# Interface chemistry of a nanobody designed against arsenate reductase

Target, arsenate reductase: MSTDNHWATDACTLPSEQQPLREAEFAELFAASLRSVERVAPTRLRLLLDASARAETVRLTEAESSCCSFFTFTIGEAAPGRIGVDIAVPRAQVPVLDGLARQASALVRP

Starting nanobody, numbered sequentially along the chain: EVQLVESGGGLVQPGGSLTLSCAASGFTFSIHYMAWYRQAPGKKRELVAGVTRLGITVYMDSVKGRFTISRDNAKNSVYLQMNSLRAEDTAVYYCAAFEKYDLKHAYWGQGTLVTVSS

Here is the predicted structure of the unmutated complex.
Amino acid sequence: MSTDNHWATDACTLPSEQQPLREAEFAELFAASLRSVERVAPTRLRLLLDASARAETVRLTEAESSCCSFFTFTIGEAAPGRIGVDIAVPRAQVPVLDGLARQASALVRP
Amino acid sequence: EVQLVESGGGLVQPGGSLTLSCAASGFTFSIHYMAWYRQAPGKKRELVAGVTRLGITVYMDSVKGRFTISRDNAKNSVYLQMNSLRAEDTAVYYCAAFEKYDLKHAYWGQGTLVTVSS
Repeated sequence: MSTDNHWATDACTLPSEQQPLREAEFAELFAASLRSVERVAPTRLRLLLDASARAETVRLTEAESSCCSFFTFTIGEAAPGRIGVDIAVPRAQVPVLDGLARQASALVRP
Repeated sequence: EVQLVESGGGLVQPGGSLTLSCAASGFTFSIHYMAWYRQAPGKKRELVAGVTRLGITVYMDSVKGRFTISRDNAKNSVYLQMNSLRAEDTAVYYCAAFEKYDLKHAYWGQGTLVTVSS
């Protein structure tokens, strides 16, 4: 499966030649574990994933936060067997969140 | 010792096809992300295609529809099928392996030269 959205940006410290691979890492997590996507505001996205993906979700969001400080990830229990991931960005970064939201919507497994 | 050994490069006419192979050893292939990069003389190395451990692929825009990356975990190998080759595809092609969530550190092969010329 190929991703057509390039949401990773030069505003992050990850070298530009590695950015498509970071997008692929999120695609892999979503295809395996993502159950719902909700855009709660222009700057806020809420994801529901299988609870079995908690460790991978924590590691991936930490890796992304370390290179892209404008993301705020909040991970918590949502429902039995599910974890929630709240993703927030400043208004300037809404296009980045739009791209991530499009990728997530394409890969969700209800 | 980690090894990535590329093969399949050569001289090909525009519009032609090549298949690159990369045989890997010395690490747990099935849990690594694999990629092909290329570098033309005087240019910056660039990602051509990548594939995650579960088969999610990415491609640079200029090769989409022409190149296909694939992996065979049983053979510890990654492949790049290159079709409709153009002069601008001329480069040394490198196989790379990345640990999950550690994209700043990679194992690299020695490269295989692809020349697209009439």

All structures and effects on binding here were computed from predicted interfaces, and none was measured.

## Candidate 1: Y101N

Y101N, in CDR3, left predicted binding about the same, so the starting nanobody remained the working design. Tyr101 had rested against target Arg59 and Leu60, with its backbone hydrogen-bonded to Glu25. Asparagine gave up the packing but kept the backbone bond and added a side-chain bond to Glu25, perhaps an even trade.

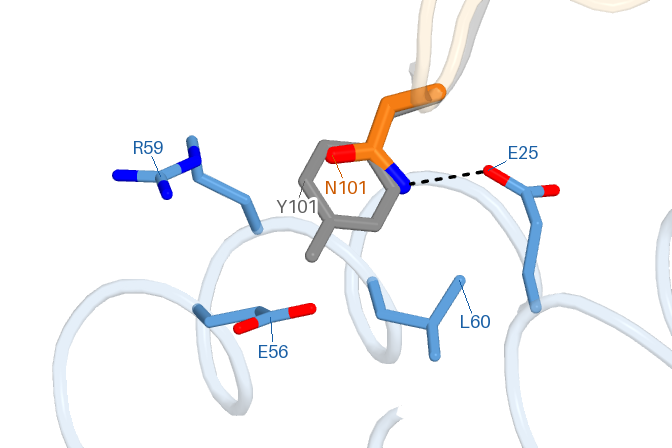
Y101N near target Glu25, Glu56, Arg59 and Leu60, with the old side chain gray, the new one orange and target residues blue. Dashes in these pictures mark polar contacts in a single prediction; a bond that most other predictions lack is treated as absent in the text.

## Candidate 2: R53S

R53S, in CDR2, was predicted to strengthen binding and entered the working design. Arg53 had formed salt bridges with target Glu28 and Glu56 and a backbone hydrogen bond to Glu28, whereas serine only grazed Glu28. Binder Lys100, however, gained a salt bridge to Glu28. The smaller residue may have left that carboxylate more available to the lysine, although the new bridge did not persist in later models.

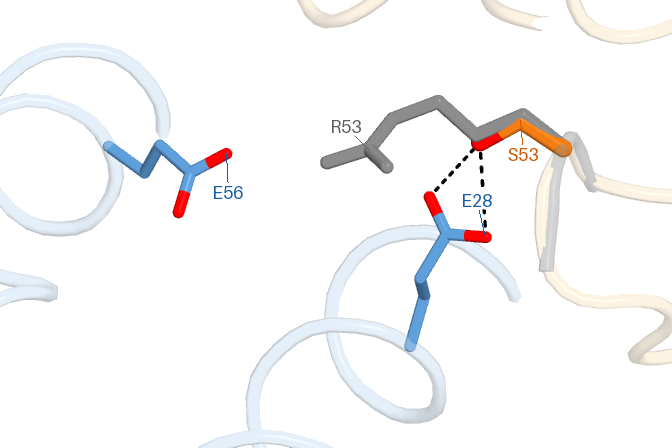
R53S beside target Glu28 and Glu56.

## Candidate 3: T52K/L54R/F98Q

The calculation strongly disfavored T52K/L54R/F98Q, and the set was dropped. In CDR2, Thr52 had touched target Ala24 and hydrogen-bonded to Glu28, while Leu54 lay against Glu28. In CDR3, Phe98 had covered target Gln18 and Leu21. The variant could not be placed reliably. Long cations may have crowded the helix, or glutamine may have covered Leu21 poorly, but the effects could not be separated.

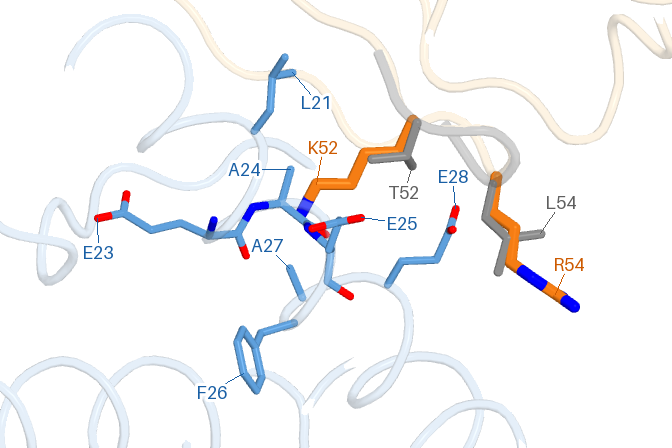
T52K and L54R, laid onto the earlier design's pose, near target Leu21 and Glu23 through Glu28.

## Candidate 4: K104F

Predicted binding was stronger with K104F, which was carried forward. Lys104, in CDR3, had only brushed Thr13 and Leu14 in a target loop. Phenylalanine settled against both and also reached target Pro15 and Cys67. This largely nonpolar patch probably suited an aromatic ring better than a flexible, charged side chain.

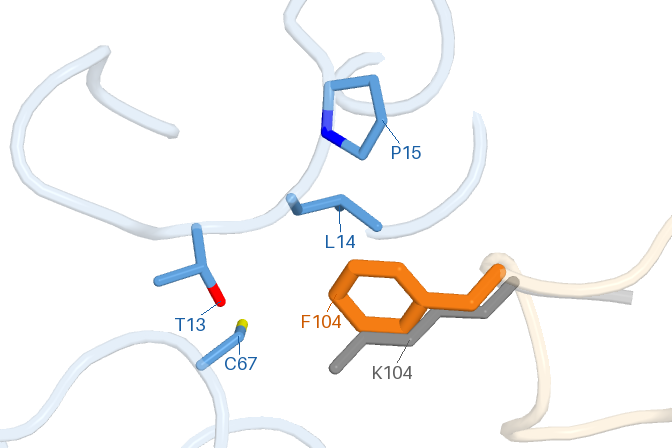
K104F with target Thr13, Leu14, Pro15 and Cys67.

## Candidate 5: Y101E

Y101E was predicted to weaken binding and was not kept. Glutamate preserved the backbone bond to target Glu25 and the packing against Arg59 and Leu60, and even formed a salt bridge with Arg59. It also lost tyrosine's packing against Glu25 and brought a negative charge close to target Glu56. That repulsion may have outweighed the new ion pair.

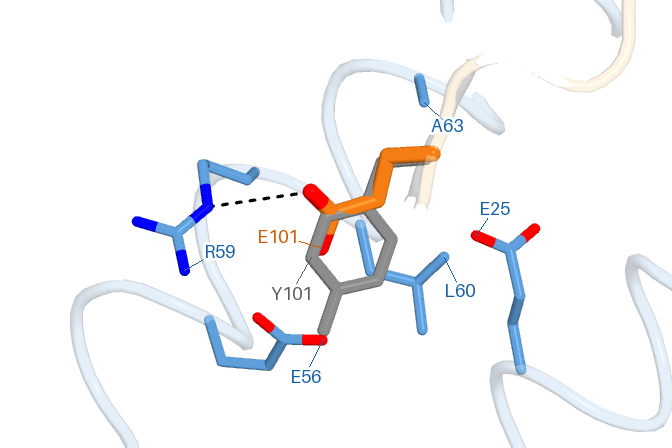
Y101E among target Glu25, Glu56, Arg59, Leu60 and Ala63.

## Candidate 6: K100N

With K100N, predicted binding was far weaker, so the lysine stayed. From CDR3, Lys100 had made a salt bridge to target Glu56, and the asparagine variant had no dependable binding geometry. Shorter and neutral, asparagine presumably lacked both the reach and the charge to engage this acidic surface.

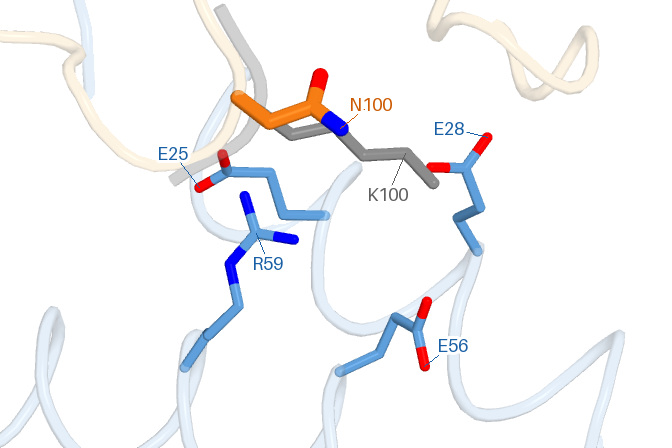
K100N near target Glu25, Glu28, Glu56 and Arg59.

## Candidate 7: I56Y

I56Y made no appreciable difference to predicted binding and was set aside. Ile56, in CDR2, had contacted target Glu28, and tyrosine extended that contact to Ala24 and Ala27. Meanwhile, binder Tyr33 switched its hydrogen bond from target Glu28 to Glu25. There seemed to be room for a ring, but the extra coverage brought no net benefit.

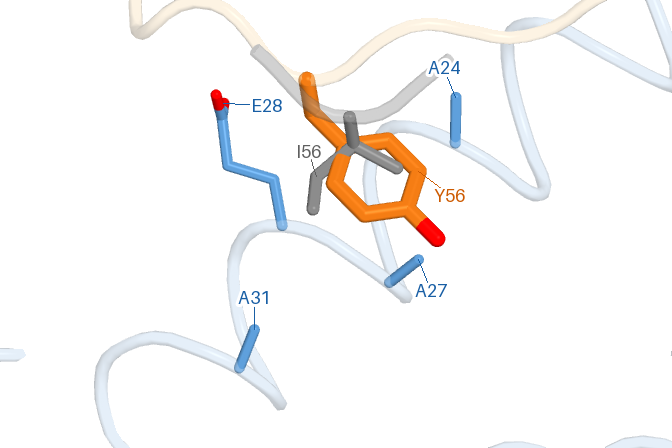
I56Y alongside target Ala24, Ala27, Glu28 and Ala31.

## Candidate 8: V58I/L103Q

V58I/L103Q was predicted to weaken binding greatly and was discarded. Val58, in CDR2, had sat against target Pro20, while Leu103, in CDR3, nestled among target Leu14, Gln18, Leu21, Arg22 and Glu25. No trustworthy arrangement emerged for the variant. A polar amide in leucine's enclosed site seemed the likelier problem, though extra bulk beside Pro20 could also have contributed.

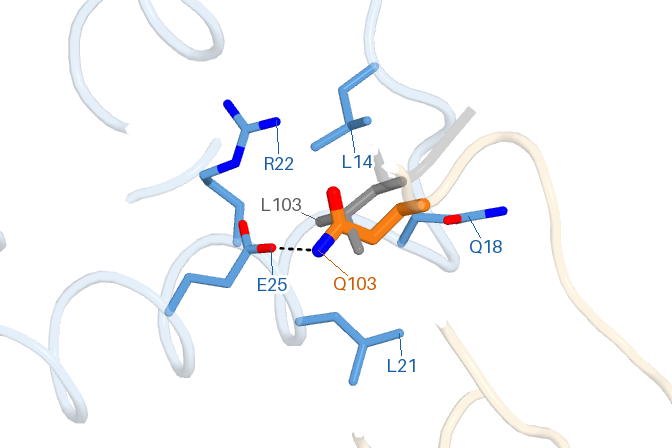
L103Q with target Leu14, Gln18, Leu21, Arg22 and Glu25.

## Candidate 9: Y101R

Y101R was heavily disfavored by the calculation, and the working design kept its tyrosine. That ring had lain across target Glu25, Arg59 and Leu60, but with arginine the placement of the nanobody became uncertain. Repulsion from Arg59 was a plausible cause. Since glutamate had also fared poorly, this site between acidic and basic residues appeared to prefer a neutral occupant.

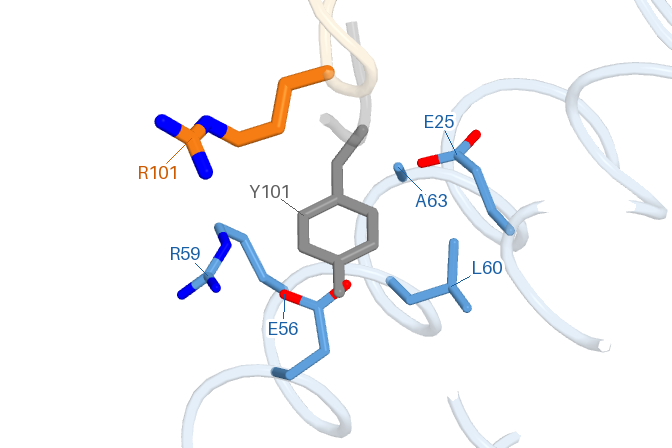
Y101R near target Glu25, Glu56, Arg59, Leu60 and Ala63.

## Candidate 10: S53H

Predicted binding weakened with S53H, so serine was retained. In the current model of the working design, Ser53 hydrogen-bonded to target Glu28 through both backbone and side chain. Histidine kept only a side-chain bond, and binder Tyr101 lost its packing against target Glu25. The ring may have disturbed how the loops sat on the helix.

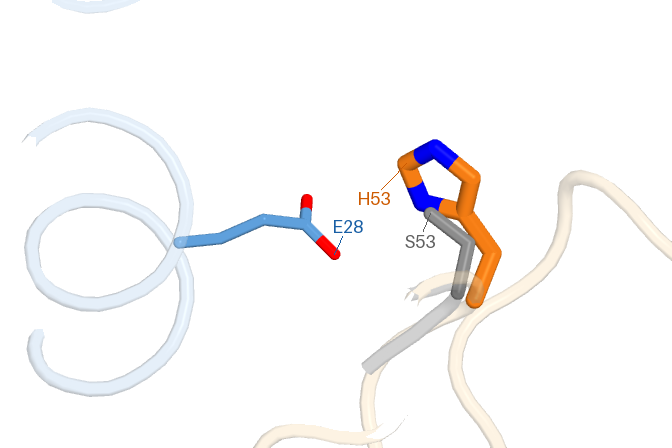
S53H next to target Glu28.

## Candidate 11: V58T/F98R/F104V

V58T/F98R/F104V gave much weaker predicted binding and went no further. All three binder positions had supplied nonpolar contact: Val58 to target Pro20, Phe98 to Gln18 and Leu21, and Phe104 to the patch around Leu14 and Cys67. The new complex was too uncertain to interpret. Both candidates that had replaced Phe98 did badly, which suggested that the ring mattered, but neither tested it alone.

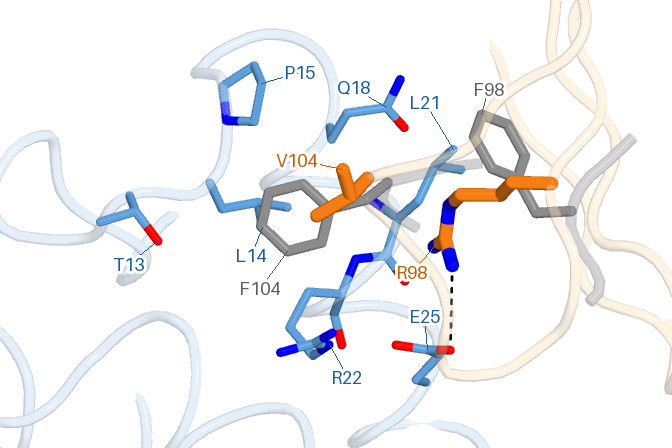
F98R and F104V with target Thr13, Leu14, Pro15, Gln18, Leu21, Arg22 and Glu25.

## Candidate 12: S53R/F104E

The calculation disfavored S53R/F104E, leaving the working design unchanged. Arg53 regained its salt bridges to target Glu28 and Glu56. Glu104 made no lasting contact with the patch that phenylalanine had covered, and binder Leu103 lost its contact with target Gln18. Either change could have been costly, since each removed a residue favored earlier.

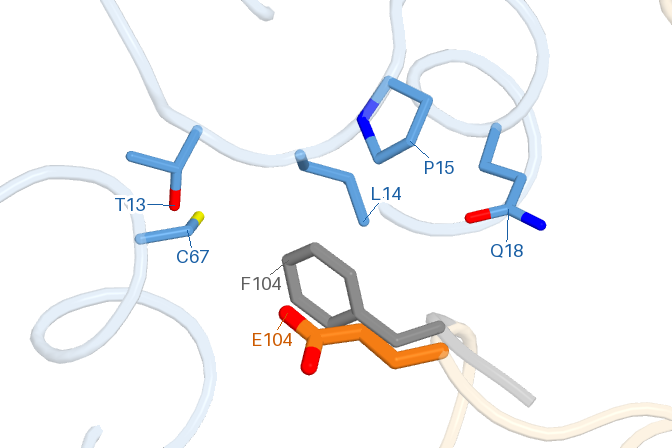
F104E near target Thr13, Leu14, Pro15, Gln18 and Cys67.

## Candidate 13: L54M

L54M was neither favored nor disfavored by the calculation, and leucine stayed. Both binder residues leaned against target Glu28 and hydrogen-bonded to it through the backbone. Methionine, another nonpolar side chain of similar size, apparently did the same job.

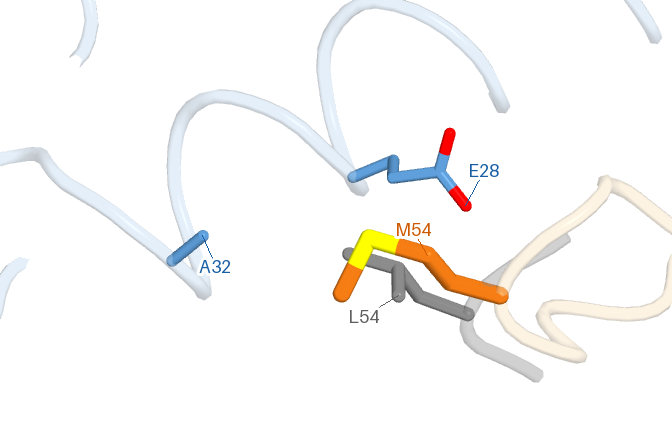
L54M beside target Glu28 and Ala32.

## Candidate 14: Y101I

Y101I weakened predicted binding and was not adopted. Isoleucine kept the backbone bond to target Glu25, added one to Arg22 and still touched Leu60, but it lost the ring's packing against Glu25 and Arg59. Asparagine had shed packing without penalty, possibly because its side chain could bond to Glu25. Isoleucine's could not.

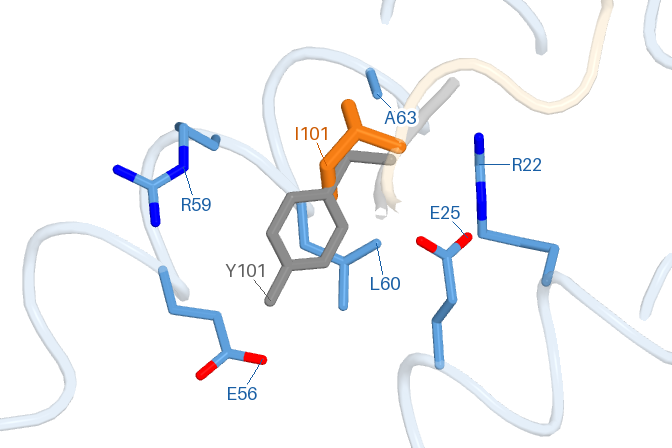
Y101I among target Arg22, Glu25, Glu56, Arg59, Leu60 and Ala63.

## Candidate 15: I56D

I56D was predicted to weaken binding sharply and was rejected. Binder Ile56 had rested against target Glu28, and the aspartate variant could not be positioned with confidence. Because tyrosine had been tolerated here, the likely difficulty was replacing nonpolar contact with a carboxylate right beside that of Glu28.

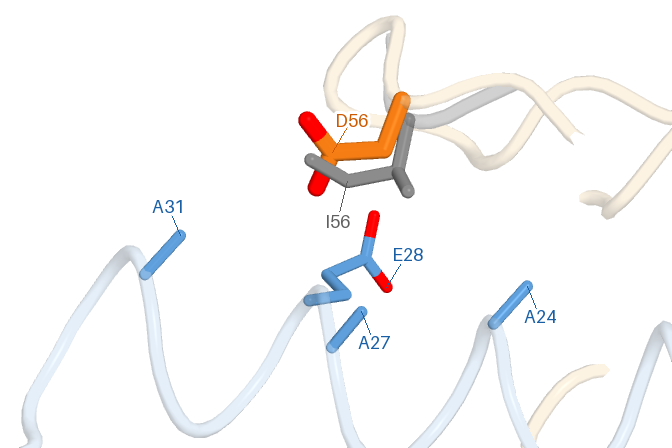
I56D, laid onto the earlier design's pose, with target Ala24, Ala27, Glu28 and Ala31.

## Candidate 16: Y33I/S53R/F104E

The calculation favored Y33I/S53R/F104E, and all three changes entered the working design. In CDR1, Tyr33 had contacted target Glu25 and Glu28 and hydrogen-bonded to the latter. Isoleucine lay against Leu21 and Glu25 instead. Arg53 now only skimmed target Glu28 and Glu56, and Glu104 made just glancing contact with Thr13, Leu14 and Cys67.

Candidate 12 differed from this one only in having Tyr33, so Y33I accounted for the gain in this background. A compact aliphatic group against target Leu21 may have been worth more than tyrosine's hydrogen bond.

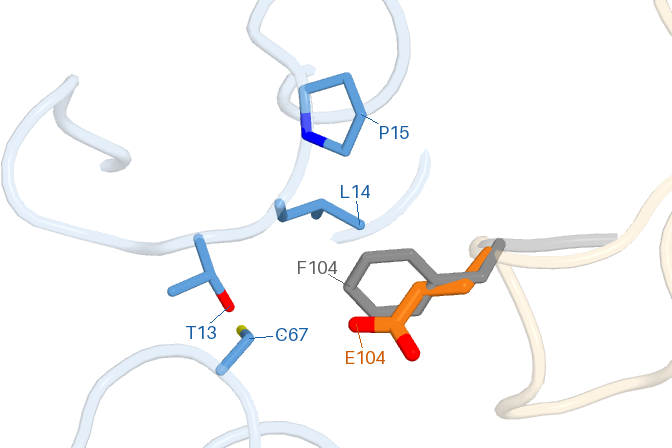
F104E with target Thr13, Leu14, Pro15 and Cys67.

## Candidate 17: K100R/Y101F

K100R/Y101F was predicted to strengthen binding, and both changes were kept. Arg100 preserved the salt bridge to target Glu56. Phe101 retained the backbone bond to target Glu25 and the ring contacts with Glu56, Arg59 and Leu60, though it no longer pressed against Glu25. Such similar contacts did not explain the gain, and neither change was tested alone.

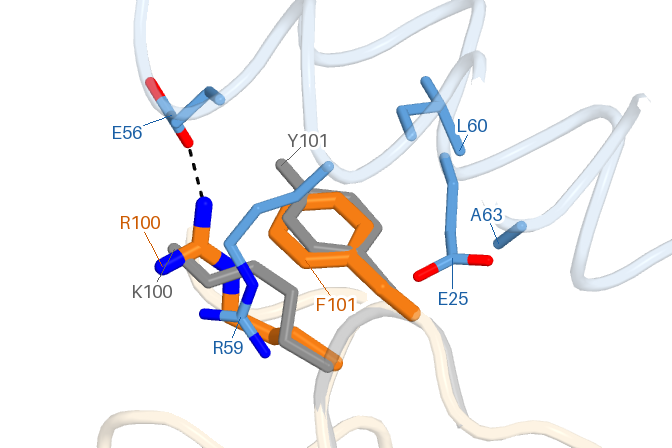
K100R and Y101F near target Glu25, Glu56, Arg59, Leu60 and Ala63.

## The resulting design and what the target wants

Candidate 17 was the best design overall, differing from the start by Y33I/K100R/Y101F/K104E. Its predicted binding was far stronger than that of the starting nanobody, although confidence in the modelled interface was only moderate.

Final sequence: EVQLVESGGGLVQPGGSLTLSCAASGFTFSIHIMAWYRQAPGKKRELVAGVTRLGITVYMDSVKGRFTISRDNAKNSVYLQMNSLRAEDTAVYYCAAFERFDLEHAYWGQGTLVTVSS

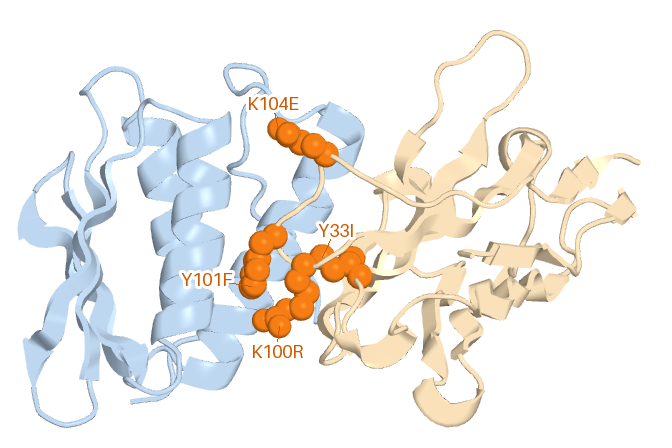
The whole final complex, with the target pale blue, the binder pale orange and side chains that differ from the start as orange spheres.

The predictions favored a binder that covered the target's helical stretch from Glu17 to Glu28 with mostly nonpolar side chains. Binder Phe98 and Leu103 met target Gln18 and Leu21, binder Leu47 and Val58 met Pro20, and isoleucine was preferred to tyrosine at position 33. Hydrogen bonds completed the fit, from binder Tyr37 to the Glu17 backbone, from Thr52 and the Leu54 backbone to Glu28, and from the Phe101 backbone to Glu25.

Although the surface was acidic, the calculation favored charge only selectively. Binder position 100 called for a long cation directed at target Glu56, yet at 53 serine outperformed arginine and histidine in single changes. Position 101 did best with a neutral aromatic ring and tolerated asparagine, while 54 and 56 accepted other sizeable uncharged residues. At 104, phenylalanine was the only change favored alone, and it was never combined with Ile33, so the final glutamate should not be read as a preference.

The predictions argued against an acid at binder position 56, loss of the positive charge at 100, and either charge or isoleucine at 101. Less certainly, because the changes came in groups, they also argued against polar replacements for Phe98 and Leu103.